# Fitting a two-helix minibinder to (d)CMP kinase

A loop tryptophan, flanked on both sides by polar residues, is the landmark of this site on (d)CMP kinase from Actinomycetes. Other tryptophans lie nearby, along with a helical surface that mixes hydrophobic and charged side chains. A 67-residue minibinder meets the site with two helices.

Target sequence: MPGSTDPIVAAIADATLAADLDGIRIVGVDGPSGSGKSTLAVPLARALDAPLIPVDDFVSWNDLAGWWPRFEQQVLDPLFDGRDVRYQQRDWSDWTGDTLGSWRTVPWAPVVVVEGVTCTRAAVSSRLACRVWVEAPPADRLRRGLQRDGQEHRGLWERWMREEASFFASDGTAGRADFRVGGTR

Starting binder: SLEEMKEYIKKMKKSLKKLKKYLRELDEEIERTGSEEAKRKFTMALQWFNILIEKYWQAKKAYKAAQ

Computed backbone of the complex, before any changes:
Amino acid sequence: MPGSTDPIVAAIADATLAADLDGIRIVGVDGPSGSGKSTLAVPLARALDAPLIPVDDFVSWNDLAGWWPRFEQQVLDPLFDGRDVRYQQRDWSDWTGDTLGSWRTVPWAPVVVVEGVTCTRAAVSSRLACRVWVEAPPADRLRRGLQRDGQEHRGLWERWMREEASFFASDGTAGRADFRVGGTR
Amino acid sequence: SLEEMKEYIKKMKKSLKKLKKYLRELDEEIERTGSEEAKRKFTMALQWFNILIEKYWQAKKAYKAAQ
Repeated sequence: MPGSTDPIVAAIADATLAADLDGIRIVGVDGPSGSGKSTLAVPLARALDAPLIPVDDFVSWNDLAGWWPRFEQQVLDPLFDGRDVRYQQRDWSDWTGDTLGSWRTVPWAPVVVVEGVTCTRAAVSSRLACRVWVEAPPADRLRRGLQRDGQEHRGLWERWMREEASFFASDGTAGRADFRVGGTR
Repeated sequence: SLEEMKEYIKKMKKSLKKLKKYLRELDEEIERTGSEEAKRKFTMALQWFNILIEKYWQAKKAYKAAQ
């Protein structure tokens, strides 16, 4: 619905299309867990008429640093080469993380939205058409997590929020963003 | 289908329980030994827990909306 597009979504879409890059334009929607990344990424992908690729399917238990090379090989490299993307999605019912599910083919498109924690990390940042940082106050993210998941998970949520904060501080992720968007309701 | 969604949600709930047990076991090992390998495994398992519980919540919400 072009006439009812959220102004921030429209601004991000315009910046993405205005980027002077050869070939593919990739916009990354990044931010800590519970910040509202998907709430922004879905309407953004719709406004751009672009496929949305969540990076969560590439997270691995076996090599924390190693999951990013698979994303580069299976998603980024094809896109930058003008080729279709083909990857196996994650089976979320397997807690070990070793089981992959159905195959997904994403036909090459001139604009693509990628979404997920660390998707605008330093290693890829300069190749993106637009870097979006979705944030919310830590207290709000914790409250949403506990309301959804239950109070018994508070310790795990707080530890994860610290791990994320440490990564983002070390990587400088938010400081490279073209847009910083509040995901608070 | 609704039946497929319901079964998938049930499997994810079982997986969350197993993952919490694993996280608890790793916590105990870290406290007992200070193992750097156990600390790395805990961080990776915690990342996985955060993603899985979000996927579980999303699946439950989609199932309720489809009823």

All structures and binding effects described here are inferred by computation, and none has been measured. Each step mutates the baseline, meaning the best binder so far.

## The tryptophan loop and the Arg148 edge

Q: Binder Lys11 rests against target Ser93, and binder Leu23 against target Leu156. What do K11L and L23P do together?

A: The pair ranks worse and is dropped. No reliable binding geometry emerges. Proline probably disrupts the binder's first helix, though its effect cannot be separated from that of K11L.

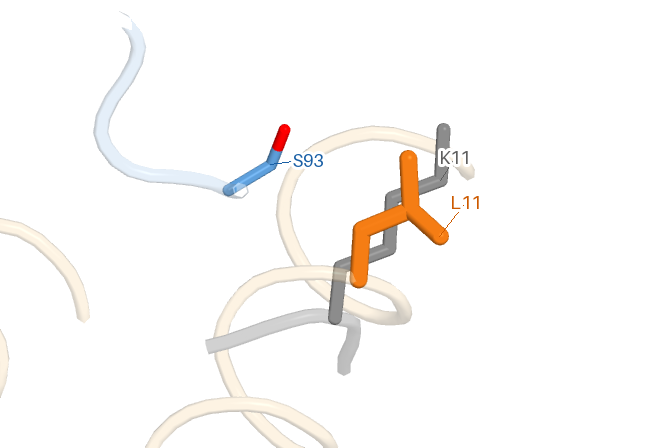
K11L beside target Ser93, with the old side chain in gray, the new one in orange and the target in blue. The close-ups each come from a single predicted structure, whose polar contacts are dashed; the text follows the consensus of the predictions, so the two can differ.

Q: Binder Ser15 hydrogen-bonds to the backbone of target Ser93 and Trp95, and lies against that landmark tryptophan. How does S15K fare?

A: Predicted affinity is far lower, so serine stays. The variant cannot be placed on the target with confidence. A long, charged lysine probably fits poorly where a short hydroxyl side chain reaches the loop backbone.

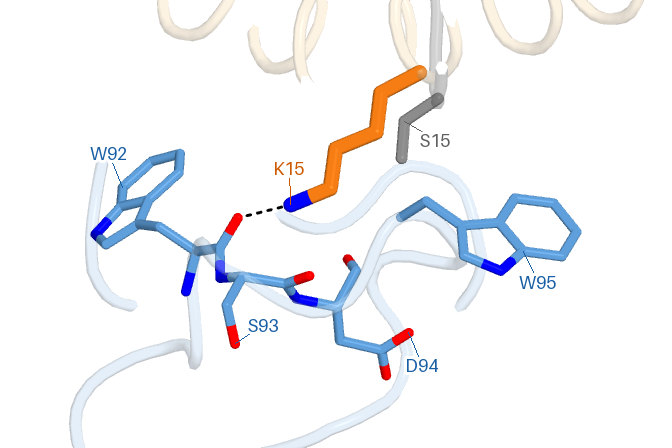
S15K with target Trp92, Ser93, Asp94 and Trp95.

Q: On the binder's second helix, Trp57 leans on target Arg148. What follows from W57H?

A: It ranks far better and becomes the baseline. His57 still touches Arg148, hydrogen-bonds to its backbone and also contacts target Asp149. The smaller, polar ring seems to suit this charged edge, even though binder Glu54 now sits near the like charge of target Asp56.

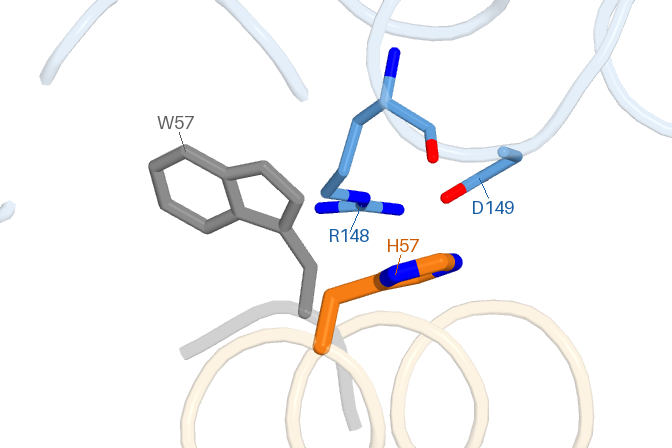
W57H with target Arg148 and Asp149.

Q: Binder Ser15 now bonds to the backbone of target Ser93 and touches Trp95, while binder Ala45 meets target Trp61. What is the effect of S15L with A45F?

A: This variant comes out far behind in the prediction and is discarded. It yields no dependable model of the complex. Either enlarged side chain could crowd the target's loops, and leucine also lacks serine's hydroxyl.

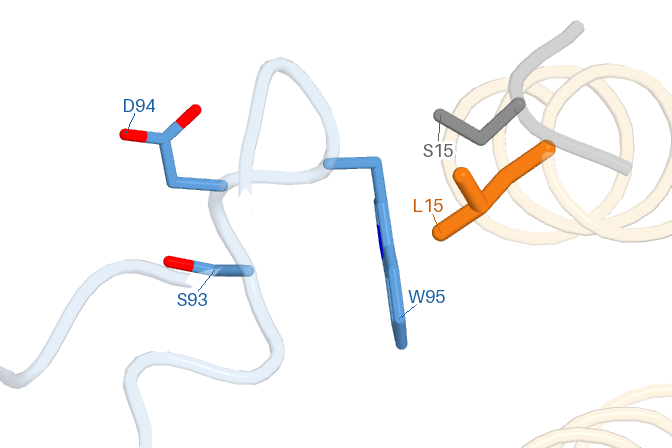
S15L with target Ser93, Asp94 and Trp95.

## Around Trp160 and Trp61

Q: Binder Lys41 only grazes target Trp61, whereas binder Leu46 nestles among target Leu156, Arg159 and Trp160. Where do K41Y and L46V leave the design?

A: It underperforms by a wide margin in silico, and the baseline holds. Tyr41 hardly reaches Trp61 either, and Val46 retains only Trp160. Lost hydrophobic packing at position 46 is the likelier cause, although the two mutations are not separated.

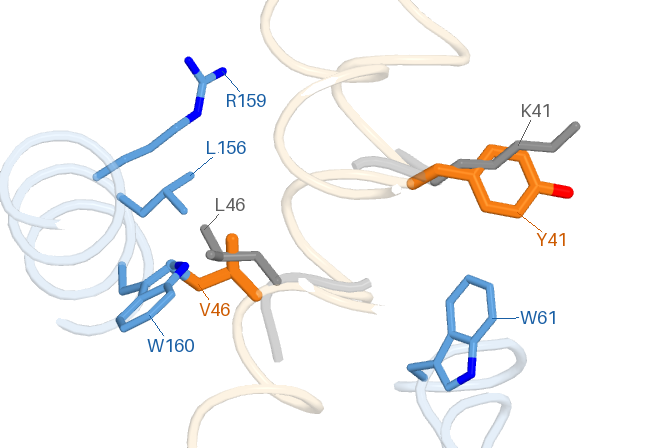
L46V and K41Y with target Trp61, Leu156, Arg159 and Trp160.

Q: Binder Tyr22 touches target Trp95. Binder Asn50 hydrogen-bonds to target Ser33 and contacts Trp160. What happens with Y22F and N50M?

A: Predicted affinity is much higher, and both mutations enter the baseline. Phe22 touches target Trp61 as well as Trp95. Met50 gives up the hydrogen bond and lies against target Trp157 and Trp160, whose rings plausibly welcome a flexible, nonpolar side chain. Elsewhere, binder Thr43 and Gln47 gain hydrogen bonds to target Glu163 and Trp67, respectively. This step alone cannot apportion the credit.

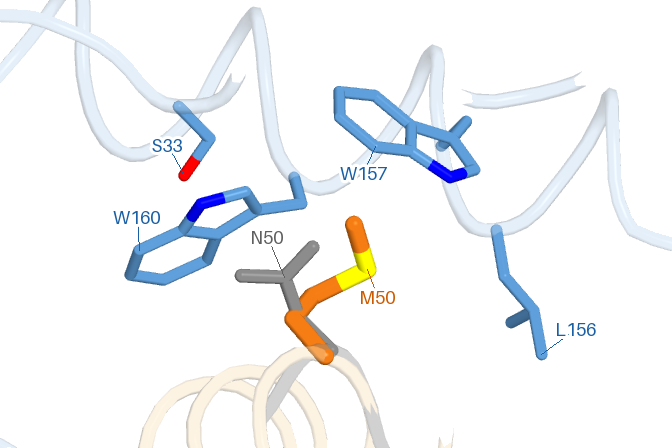
N50M with target Ser33, Leu156, Trp157 and Trp160.

Q: Binder Phe22 contacts target Trp61 and Trp95. What does the reversal F22Y do?

A: The ranking is essentially unchanged, and Phe22 stays. Tyrosine reaches the same two tryptophans, so its hydroxyl appears unimportant. Because this variant still carries Met50, it points to N50M as the source of the preceding gain.

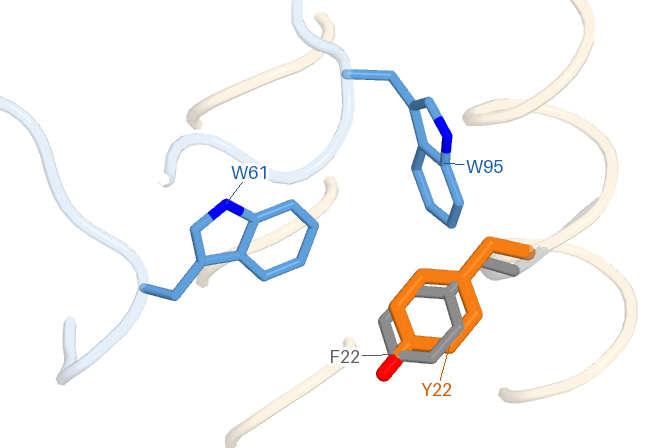
F22Y with target Trp61 and Trp95.

Q: Binder Met50 lies against target Trp157 and Trp160, and binder Glu54 forms a salt bridge with target Arg148 while close to Asp56. How do M50D and E54Y compare with the baseline?

A: They are predicted to destabilize the complex greatly, and neither is kept. Asp50 leaves the tryptophans for a salt bridge with Arg148, which Tyr54 scarcely touches. The new ion pair apparently cannot make up for losing both the original one and the methionine's packing.

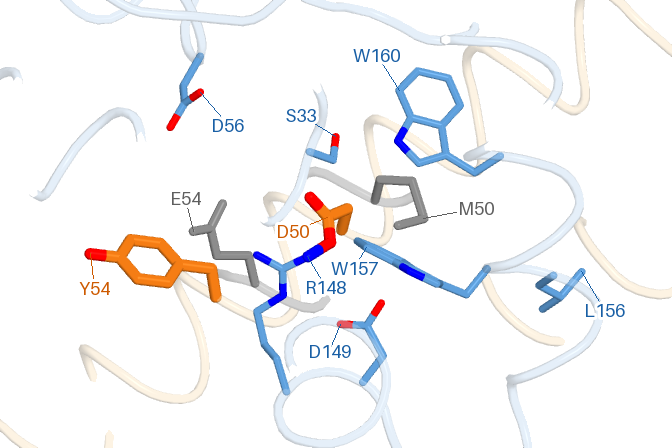
M50D and E54Y with target residues including Asp56, Arg148, Trp157 and Trp160.

## From Trp95 to His153 and Leu156

Q: Binder Ser15 engages target Ser93 and Trp95, while binder Phe49 covers target His153 and Leu156. What comes of S15Y with F49L?

A: The combination ranks worse and is set aside. Tyr15 touches target Trp95 and Thr96 but lacks the backbone hydrogen bond, and Leu49 keeps only Leu156. Several contacts along the first helix also shift, suggesting that the interface rearranges to accommodate tyrosine. Either mutation could carry the cost.

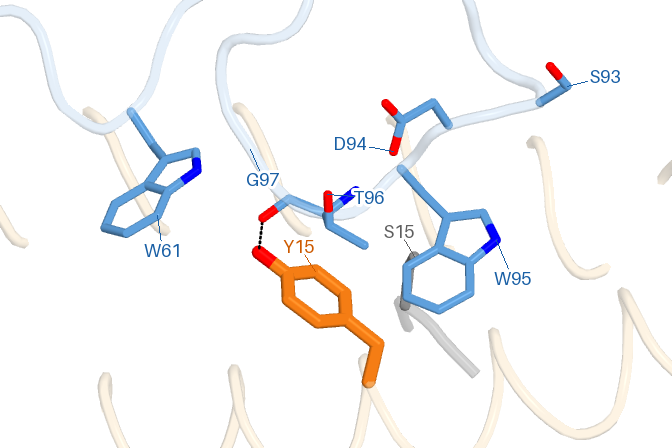
S15Y with target residues including Ser93, Trp95 and Thr96.

Q: Binder Leu46 sits among target Leu156, Arg159 and Trp160. What does L46S do on its own?

A: It falls far behind in the prediction, so leucine remains. Ser46 loses Trp160 and only brushes the other two. Together with the valine variant, this suggests that the position needs a nonpolar side chain with leucine's reach.

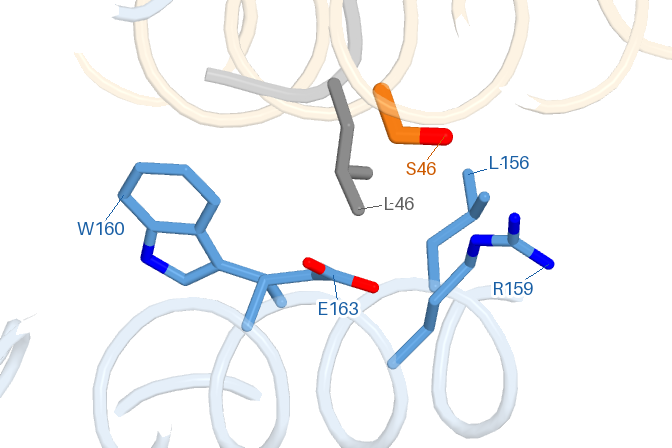
L46S with target Leu156, Arg159, Trp160 and Glu163.

Q: Binder Lys20 runs alongside target His153 and Leu156. How does the design respond to K20S?

A: Predicted affinity stays about level, and the baseline is retained. Ser20 makes only glancing contact with His153, while binder Lys55 gains a salt bridge to target Asp56. Lys20 may contribute little, or the new bridge may offset its loss.

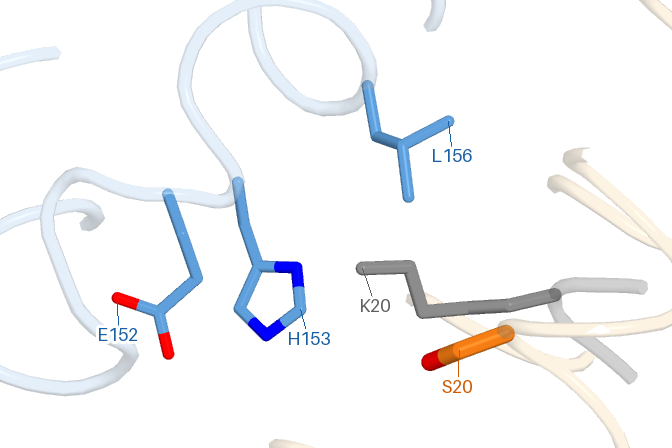
K20S with target Glu152, His153 and Leu156.

## Charged patches and their neighbors

Q: Binder Lys18 touches target Trp95, and binder His57 now hydrogen-bonds to the backbone of target Arg148 and Asp149. What results from K18I and H57E?

A: The variant underperforms in silico and is not adopted. Ile18 still meets Trp95. Glu57 touches Arg148, but forms no salt bridge and loses both backbone bonds. That loss is a plausible explanation, although K18I may contribute.

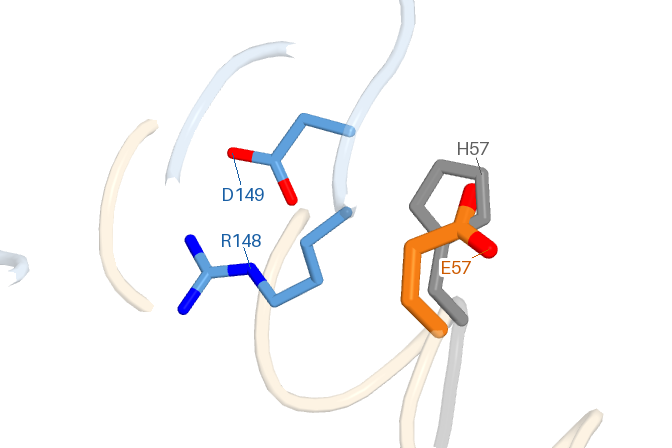
H57E with target Arg148 and Asp149.

Q: Binder Trp48 is surrounded by target Val59, Ser60, Trp61, Arg90, Trp92 and Gly97. Where does W48R rank?

A: It ranks about the same, and tryptophan is kept. Arg48 preserves much of the packing and hydrogen-bonds to the backbone of target Asp91 and Asp94. These bonds may balance the lost contacts and the nearby positive charge of Arg90.

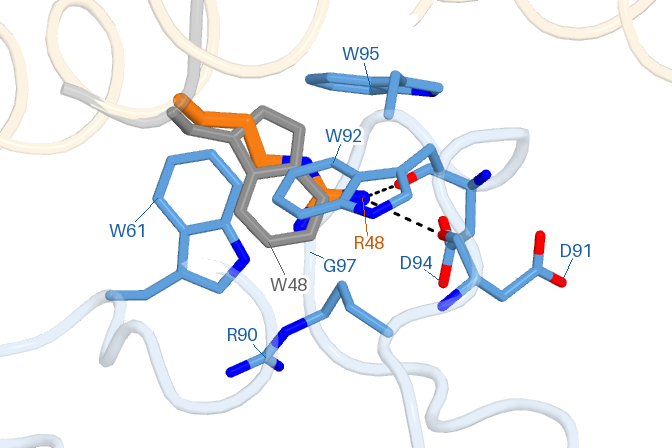
W48R with target residues including Trp61, Arg90, Asp91, Trp92 and Asp94.

Q: Binder Ser15 meets target Ser93 and Trp95, and binder Leu46 meets target Leu156, Arg159 and Trp160. What is predicted for S15P with L46P?

A: The pair ranks far worse and is rejected. No trustworthy arrangement of the complex is found. Proline lacks the backbone amide hydrogen that a helix uses, so both helices may distort, besides losing their original side-chain contacts.

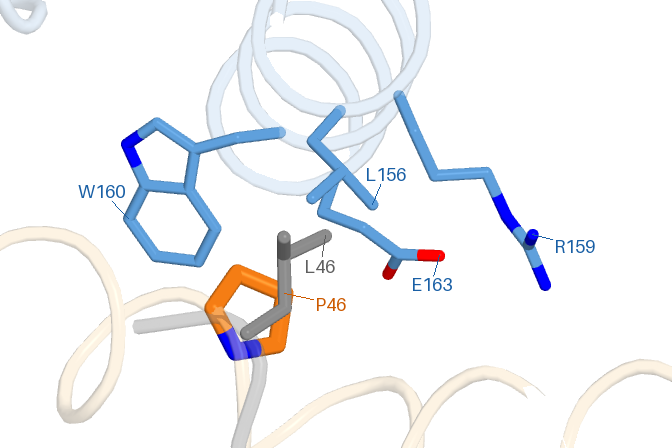
L46P laid onto the baseline's pose, with target Leu156, Arg159, Trp160 and Glu163.

Q: Binder Thr43 touches target Glu163 and hydrogen-bonds to it. What does T43S change?

A: The prediction is roughly a tie, leaving threonine in place. Ser43 keeps the hydrogen bond, so the extra methyl group appears dispensable.

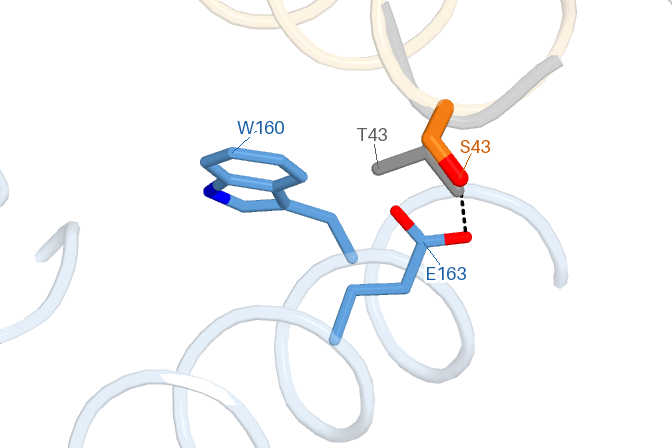
T43S with target Trp160 and Glu163.

## The whole interface

The best design carries Y22F, N50M and W57H. It ranks far better than the start, and its interface is modelled with confidence.

Final binder: SLEEMKEYIKKMKKSLKKLKKFLRELDEEIERTGSEEAKRKFTMALQWFMILIEKYHQAKKAYKAAQ

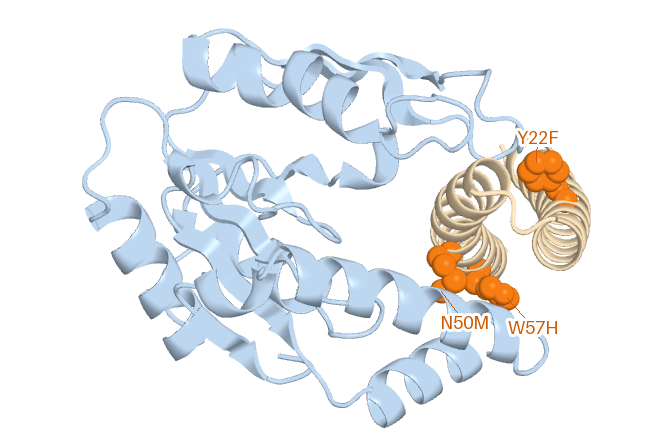
The final complex, with the target pale blue, the binder pale orange and the side chains that differ from the start as orange spheres.

The predictions favor a binder that covers the target's helical surface around Trp160 with sizeable nonpolar side chains: leucine at position 46 and methionine at 50. They also favor polar groups that reach the target's backbone, with a small serine at 15 beside the Trp95 loop and histidine at 57 beside Arg148. Binder Phe49 and Glu54 look worth keeping, though each is tested only alongside another mutation.

There is more freedom at binder position 22 (phenylalanine or tyrosine), 43 (threonine or serine), 20 (lysine or serine) and 48 (tryptophan or arginine). The predictions disfavor bulk at 15 and shorter side chains at 46. On the evidence of paired mutations, they also disfavor acidic residues at 50 or 57 and proline within the helices.